# Designing a minibinder against a bacterial DUF427 domain-containing protein

Target, a bacterial DUF427 domain-containing protein: MREPGPSHPITITPHPTPVRVRLGGRIVAETRRALKLCEAGYDPVLYLPREDVAADALGPNPKRTFCPYKGEAFYFDLTAGSATREAAAWSYENPFPAVARIRGHVAFYPDRVDAIEA

Starting minibinder: GELEKKREEAKEKLKKIVDEFLERKEKGEGPSDEELFEEVEKLFKDLGLETVPDPEALKNPPPQGPHMDFSEDSITLFVNGRTLTNKLKQ

Predicted starting complex, target first:
């Protein structure tokens, strides 16, 4: 476990506007409580509360990744209508303390959904 | 079995290599991403695990930041849009 710091800063702030995720002609997630995670020089990522993601859109995926700063990421397939996107979303189920705020949240690959409107 | 033991050893050593790399960066020592990948390639070679290119990784980068992918049949390191994948046989 590594702590964020000057060489690898991580900030988590509330995202103030509604966020919608679209796939297959459907809104698969919608929230006013997204968190914006900024990490070092990477593009920001929106994390949406899992309860605001359509439960029937998330399918299990065996992919796991490990981030030294955030912990183990779990992945989900997204399904909407006849569209299925493998490993299109991820969640840190047991995030490290410095990023504990993203627990219970789901993030999406922009290129594996039809749109993320924020 | 023996393959699973090598896989678990690789996971633990990979985490340590990445941790030491990041520690040196925090101290301003400036190790390059290339130095990291060379050390990881040596780890896999020393364990008898082969590196296999993963063209899908170029199309679908992982969540931001340095990541290690521990899928059922592979171990992948992602740093700055570059990947190193080791696939286990059987």
């Amino acid at each position: 476990m590594r702590e964020p710091g000057p060489s690898h800063p991580i900030t988590i702030t509330p995202h103030p506007t509604p966020v919608r995720v679209r796939l297959g002609g459907r809104i698969v997630a919608e929230t006013r409580r997204a968190l914006k995670l900024c990490e070092a020089g990477y593009d920001p990522v929106l994390y949406l509360p899992r309860e605001d993601v359509a439960a029937d859109a998330l399918g299990p995926n065996p992919k796991r990744t490990f981030c030294p700063y955030k912990g183990e990421a779990f992945y989900f397939d997204l399904t909407a209508g006849s569209a299925t996107r493998e490993a299109a979303a991820w969640s840190y189920e047991n995030p490290f303390p410095a990023v504990a705020r993203i627990r219970g949240h789901v993030a999406f690959y922009p290129d594996r959904v039809d749109a993320i409107e924020a | 079995g023996e393959l699973e033991k090598k896989r678990e050893e690789a996971k633990e050593k990979l985490k340590k290599i990445v941790d030491e790399f990041l520690e040196r960066k925090e101290k301003g020592e400036g190790p390059s991403d290339e130095e990291l990948f060379e050390e990881v390639e040596k780890l896999f070679k020393d364990l008898g695990l082969e590196t296999v290119p993963d063209p899908e990784a170029l199309k679908n980068p992982p969540p931001q930041g340095p990541h290690m992918d521990f899928s059922e049949d592979s171990i992948t390191l992602f740093v700055n849009g570059r990947t190193l994948t080791n696939k286990l046989k059987q």

All structures and binding outcomes described here were predicted by computer rather than measured.

1. The first candidate, p.Asn60Ser + p.His67Asn, ranked higher than the starting binder and became the incumbent, the design on which further substitutions were made. The starting binder could not be placed reliably on the target. Now Asn67, in binder strand 1, rested against target Cys67, while Ser60 in helix 3 grazed target Lys63 and Arg112. Smaller side chains may have eased the fit, though neither was tested alone.

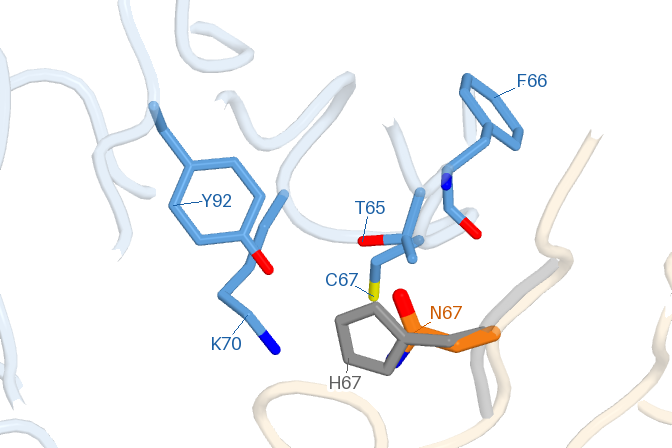
The p.His67Asn substitution, with the old side chain in gray, the new one in orange, and target Thr65, Phe66, Cys67, Lys70 and Tyr92 in blue. Each close-up shows one of several predicted models, with close polar atoms joined by dashes; some don't hold up in repeat predictions, and the text doesn't count them.

2. In strand 2, p.Val79Phe was predicted to be advantageous and was kept. Neither side chain made lasting contact with the target, but binder Glu23 gained a salt bridge to target Arg2, and binder Pro62 settled against target Thr65. The larger ring may have acted indirectly, through the binder's own packing.

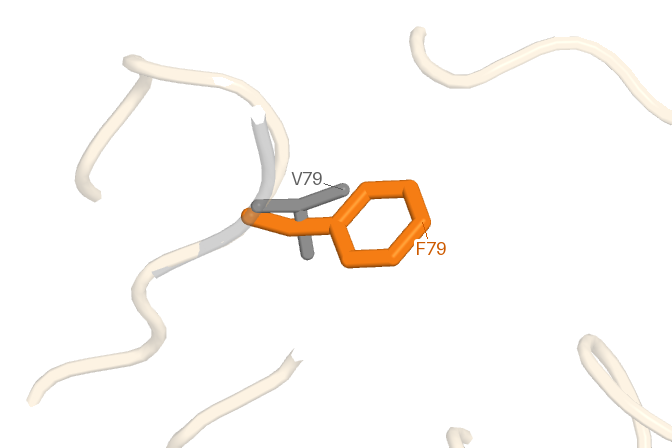
The p.Val79Phe substitution, with no target residue near enough to draw.

3. The combination p.Lys15Leu + p.Pro61Ser + p.Pro66Val was computed to be favorable and became the incumbent. Leu15 in helix 1 lay against target Phe66 as lysine had, plausibly a better hydrophobic partner for that ring. Ser61 preserved a loop backbone hydrogen bond to target Tyr109, and Val66 retained target Pro68 and Tyr69 while leaving His8. Binder Asn80 picked up target Tyr42, although backbone hydrogen bonds to target Lys70 and Arg64 disappeared. The credit belonged to the set as a whole.

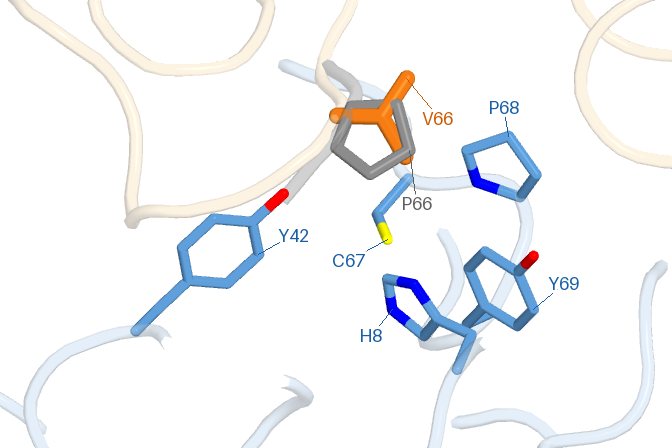
The p.Pro66Val substitution beside target His8, Tyr42, Cys67, Pro68 and Tyr69.

4. In helix 1, p.Glu26Trp was predicted to be severely damaging and was dropped. Binder Glu26 had formed a salt bridge with target Arg2; with tryptophan, no reliable binding arrangement emerged. A bulky, uncharged ring was probably a poor replacement for a carboxylate at this polar site.

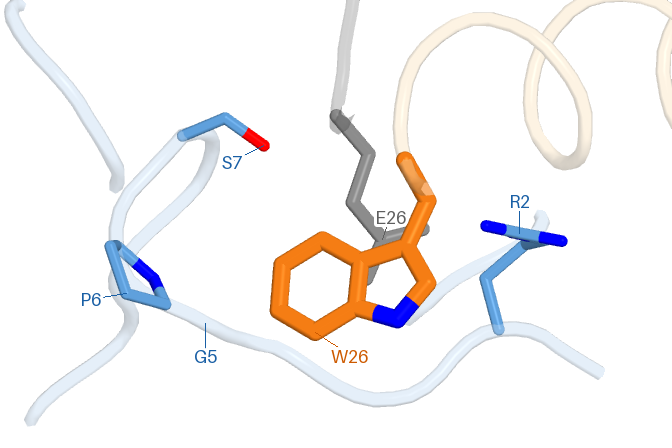
The p.Glu26Trp substitution with target Arg2, Gly5, Pro6 and Ser7.

5. Next, p.Leu22Met + p.Gly30Asn was predicted to boost binding, and both substitutions were carried forward. Leu22 in helix 1 had touched target Arg2, Pro68 and Tyr69, and methionine exchanged Pro68 for His8. Binder loop position 30 stayed out of steady contact. Nearby, binder Asp19 met target Arg2, while binder Glu26 traded its salt bridge for contact with target Gly5 and a hydrogen bond to the backbone of target Ser7. The pair may have seated the helix better along the target's N-terminal loop.

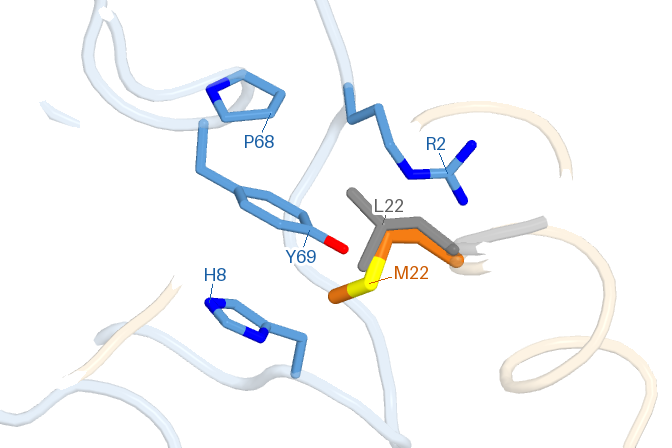
The p.Leu22Met substitution among target Arg2, His8, Pro68 and Tyr69.

6. The candidate p.Met22Tyr + p.Glu23Trp + p.Ser61Val ranked far lower than the incumbent and was discarded. Binder Met22 had nestled against target Arg2, His8 and Tyr69, binder Glu23 had paired with that arginine, and binder Ser61 had bonded to target Tyr109. Afterward, the complex could not be modelled with confidence. Aromatic crowding and the lost negative charge were plausible causes, but valine may also have contributed.

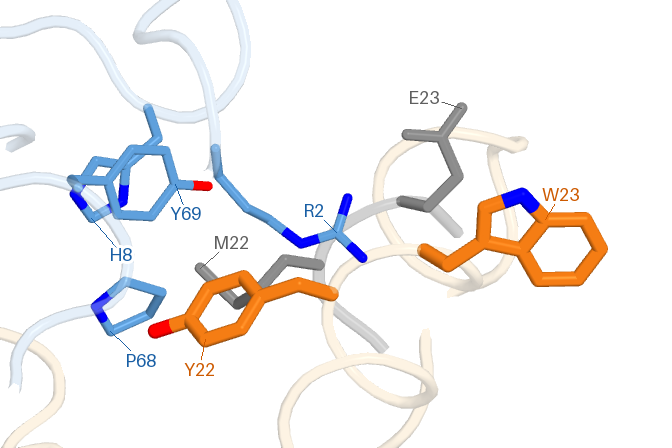
The p.Met22Tyr + p.Glu23Trp substitutions with target Arg2, His8, Pro68 and Tyr69.

7. With p.Met22Arg + p.Ser61Ala + p.Pro62Ile, binding was predicted to diminish sharply, so the incumbent stayed. The binder's placement again became uncertain. Arginine put a positive charge where methionine had touched target Arg2, inviting repulsion. The other substitutions may have disturbed the binder loop, where Ser61 had bonded to target Tyr109 and the rigid Pro62 had skimmed target Tyr75 and Tyr109.

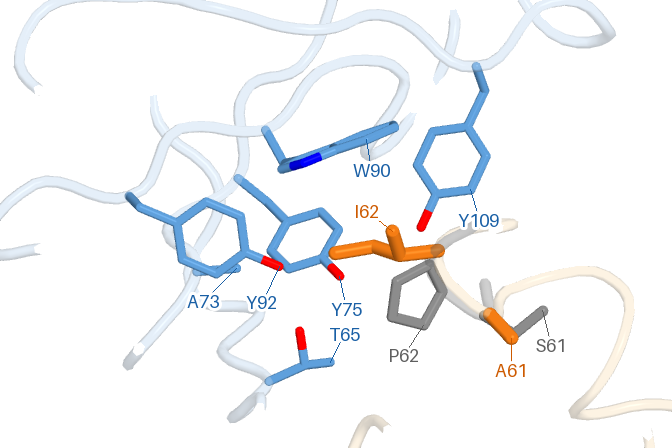
The p.Ser61Ala + p.Pro62Ile substitutions near target Thr65, Tyr75, Trp90, Tyr92 and Tyr109.

8. The set p.Ser60Asp + p.Pro62Glu + p.Val66Pro was computed to be highly unfavorable and was rejected. Binder Ser60 had made a backbone hydrogen bond to target Lys63, whereas aspartate sat near the negative target Asp111. Binder Glu62 gained a salt bridge to target Lys70 and a hydrogen bond to target Tyr92, but also approached target Glu39. The restored proline kept valine's partners, while binder Glu26 left target Gly5 and Ser7 for Arg2. Repulsion between acids may have outweighed the new bonds.

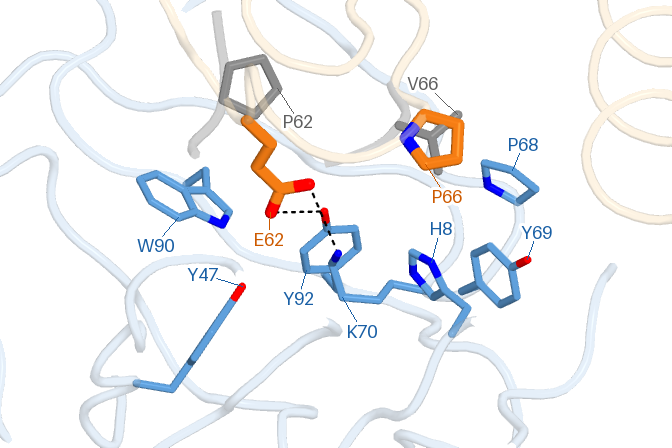
The p.Pro62Glu + p.Val66Pro substitutions with target His8, Pro68, Tyr69, Lys70, Trp90 and Tyr92.

9. In strand 3, p.Asn86Ala was expected to help and joined the incumbent. Neither residue engaged the target consistently, so the contacts did not explain the gain.

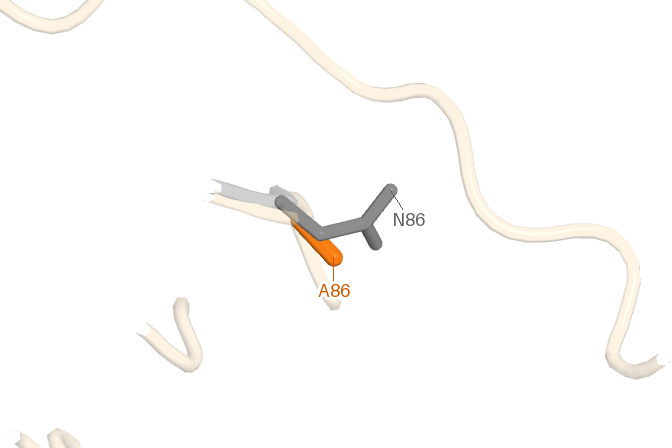
The p.Asn86Ala substitution, with no target residue close enough to show.

10. Adding a hydroxyl through p.Phe70Tyr was predicted to be very damaging, and phenylalanine was retained. Binder Phe70, in strand 1, had leaned on target Phe66; tyrosine instead hydrogen-bonded to target Glu72. Farther away, binder Glu23 lost its salt bridge, and binder Glu26 lost target Gly5 and the Ser7 backbone. The hydroxyl may have drawn the ring away from a useful aromatic contact and shifted the binder with it.

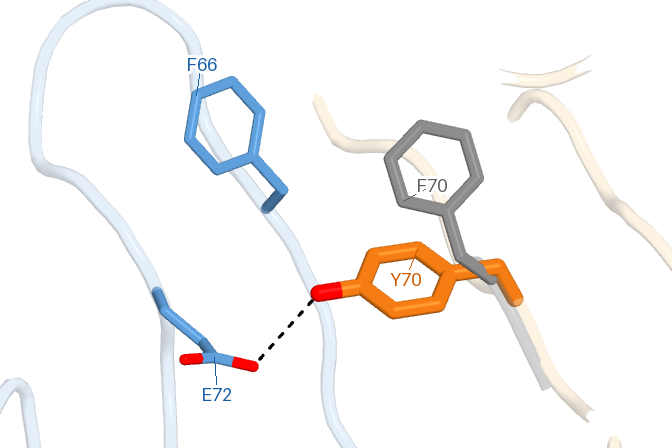
The p.Phe70Tyr substitution beside target Phe66 and Glu72.

11. The charge reversal p.Lys59Glu in helix 3 was predicted to be tolerated, leaving the incumbent unchanged. Binder Lys59 had hydrogen-bonded to target Arg112 through its backbone. Glutamate only brushed that arginine, forming no salt bridge despite the opposite charges.

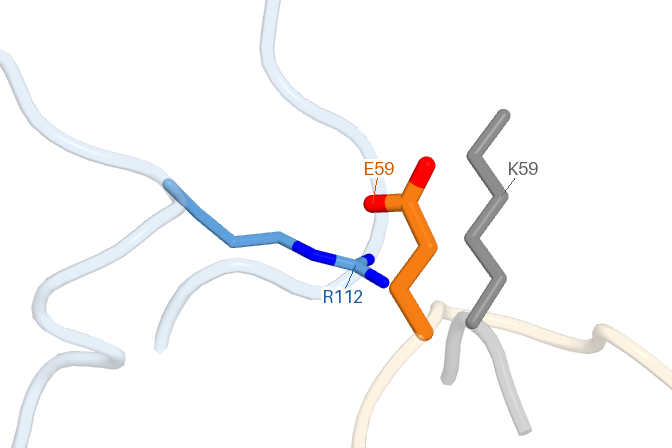
The p.Lys59Glu substitution next to target Arg112.

12. At the same position, p.Lys59Gln ranked about level with the incumbent and was not adopted. Glutamine offered a hydrogen bond to target Arg112 in place of lysine's backbone bond, and binder Ser61 settled against target Tyr109. With positive, negative and neutral residues faring alike, charge seemed to matter little here.

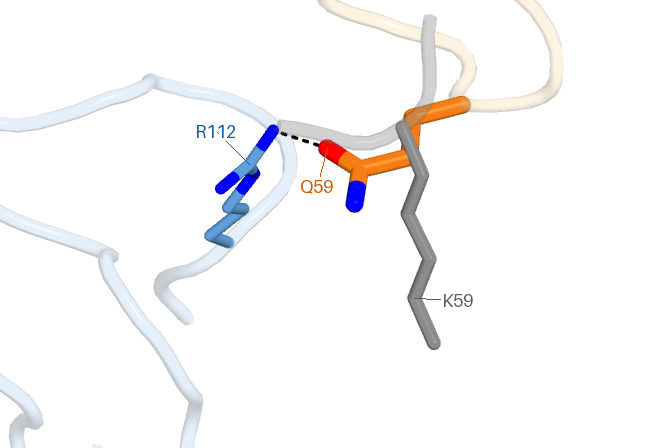
The p.Lys59Gln substitution next to target Arg112.

13. Removing a side chain with p.Glu26Gly was expected to hurt greatly, so glutamate stayed. Binder Glu26 had lain against target Gly5 and Ser7, hydrogen-bonding to that serine's side chain and to the target backbone at Ser7 and His8. Glycine scarcely reached the serine, and binder Val66 lost target Tyr69. Together with the tryptophan result, this suggested that glutamate's polar contacts mattered, although glycine may also have loosened the helix.

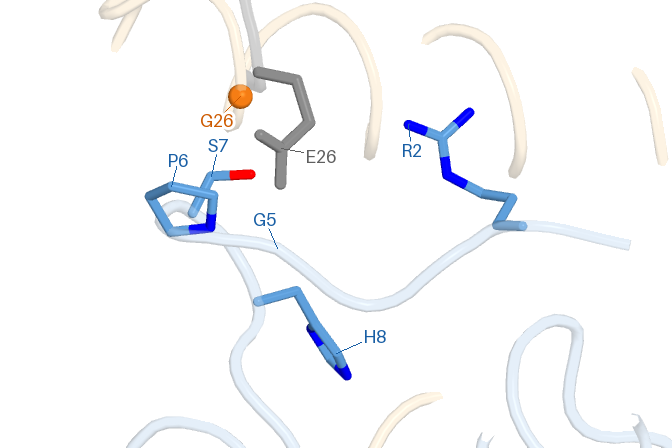
The p.Glu26Gly substitution with target Arg2, Gly5, Pro6, Ser7 and His8.

14. The pair p.Leu15Val + p.Met22Ser ranked much lower and was set aside. Binder Val15 still touched target Phe66, now joined by binder Met68, and binder Ser22 still touched target Arg2, so the contacts offered little explanation. The shorter side chains may have buried less surface or supported helix 1 less well.

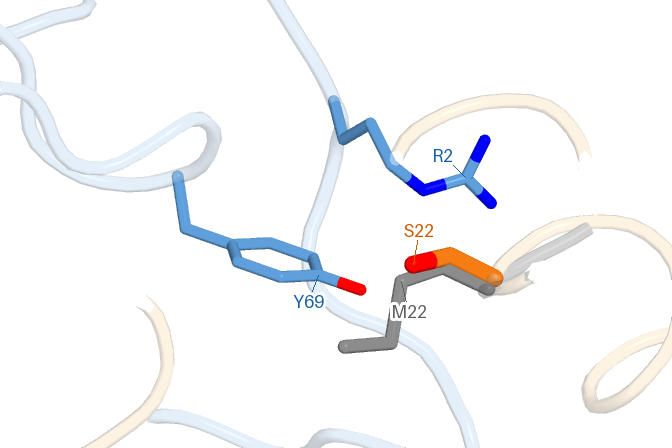
The p.Met22Ser substitution near target Arg2 and Tyr69.

15. In strand 1, p.Asp69Thr was computed to be roughly neutral and was not carried forward. Threonine stayed against target Thr65 but gave up aspartate's salt bridge to target Lys63. Binder Met68 gained target Phe66, while binder Pro63 lost target Trp90. The salt bridge was apparently dispensable, or else offset by the new packing.

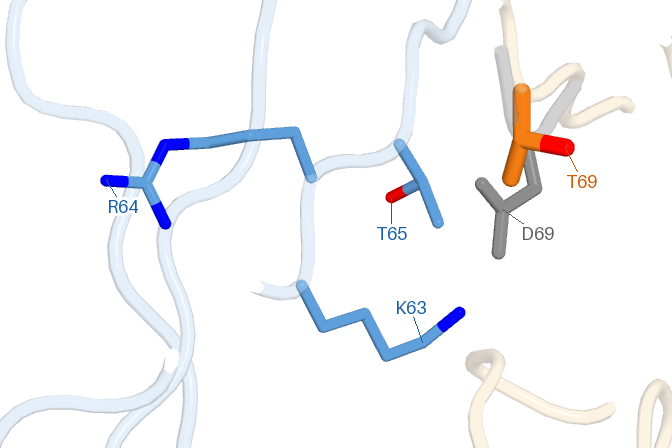
The p.Asp69Thr substitution alongside target Lys63, Arg64 and Thr65.

16. The candidate p.Glu26Lys + p.Ser60Lys + p.Asn67His was predicted to diminish binding drastically, and the incumbent stood. No dependable complex was obtained. Lysine replaced both the glutamate that had held target Ser7 and His8 and the serine beside target Lys63, where another positive charge was probably unwelcome. Histidine returned where binder Asn67 had lightly touched target Thr65, Phe66, Cys67 and Tyr92. Their separate effects could not be untangled.

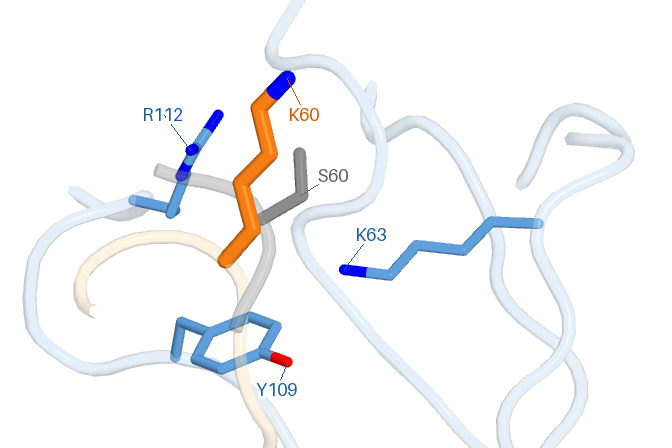
The p.Ser60Lys substitution with target Lys63, Tyr109 and Arg112.

17. The combination p.Gln64Pro + p.Met68Phe + p.Ala86Leu was computed to be strongly unfavorable and was not kept. Binder Gln64 had touched target Tyr42 and hydrogen-bonded to the backbone of target Asp43. Proline lost that bond but reached target Val45, Trp90 and Lys70. Binder Phe68 preserved the backbone pairing with target Phe66 and added packing there, while position 86 remained out of steady contact. These local gains may have come at the expense of helix 1, where binder Asp19 lost its packing against target Arg2 and binder Glu26 moved from target Gly5 and the Ser7 backbone to Arg2.

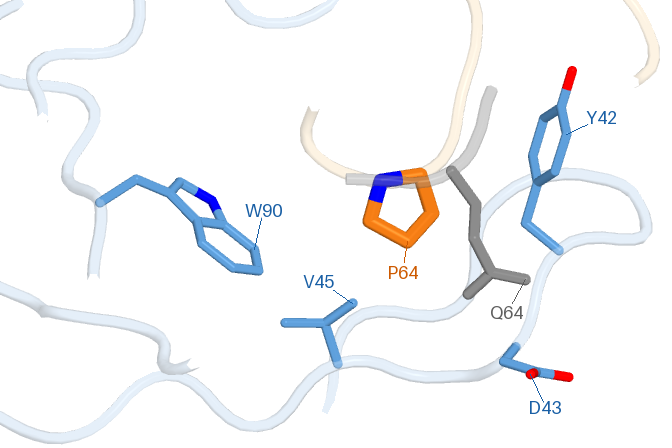
The p.Gln64Pro substitution among target Tyr42, Asp43, Val45 and Trp90.

The best design overall was candidate 9, which ranked far higher than the start and had a confidently predicted interface. It carried p.Lys15Leu + p.Leu22Met + p.Gly30Asn + p.Asn60Ser + p.Pro61Ser + p.Pro66Val + p.His67Asn + p.Val79Phe + p.Asn86Ala.

Final minibinder: GELEKKREEAKEKLLKIVDEFMERKEKGENPSDEELFEEVEKLFKDLGLETVPDPEALKSSPPQGVNMDFSEDSITLFFNGRTLTAKLKQ

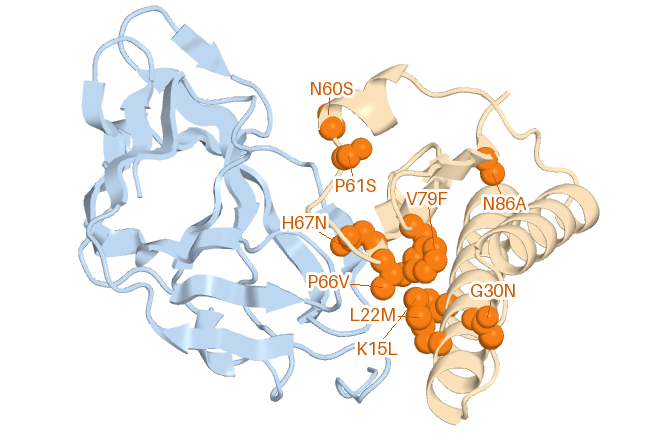
The whole final complex, with the target in pale blue, the binder in pale orange and side chains that differ from the start as orange spheres.

Against the target's N-terminal loop, the predictions favored an acidic helix. Binder Asp19 and Glu23 formed salt bridges with target Arg2, with the flexible, nonpolar Met22 alongside, and binder Glu26 hydrogen-bonded to target Ser7 and His8. Glutamate at 26 had the most direct support, since both tryptophan and glycine ranked far lower on their own.

Around target Phe66, Pro68 and Tyr69, the predictions favored hydrophobic side chains: binder Leu15, Val66, Met68 and especially Phe70, with Met68 also pairing backbone to backbone. Small, neutral serines at binder positions 60 and 61 accompanied backbone bonds to target Lys63 and Tyr109. Binder Pro62 and Pro63 covered target Thr65 and Trp90, and the amides of binder Gln64 and Asn80 supplied hydrogen bonds to target Asp43 and Tyr42. Binder Phe79 and Ala86 were predicted to help without steady target contact, while positions 59 and 69 tolerated the alternatives tried.

The predictions argued most clearly against giving up binder Glu26 or adding a hydroxyl to binder Phe70. With less certainty, because these substitutions came in groups, they also disfavored shrinking binder positions 15 and 22, placing aromatic bulk or positive charge near target Arg2, putting charges at binder positions 60 and 62, and trading binder Gln64 and Met68 for proline and phenylalanine.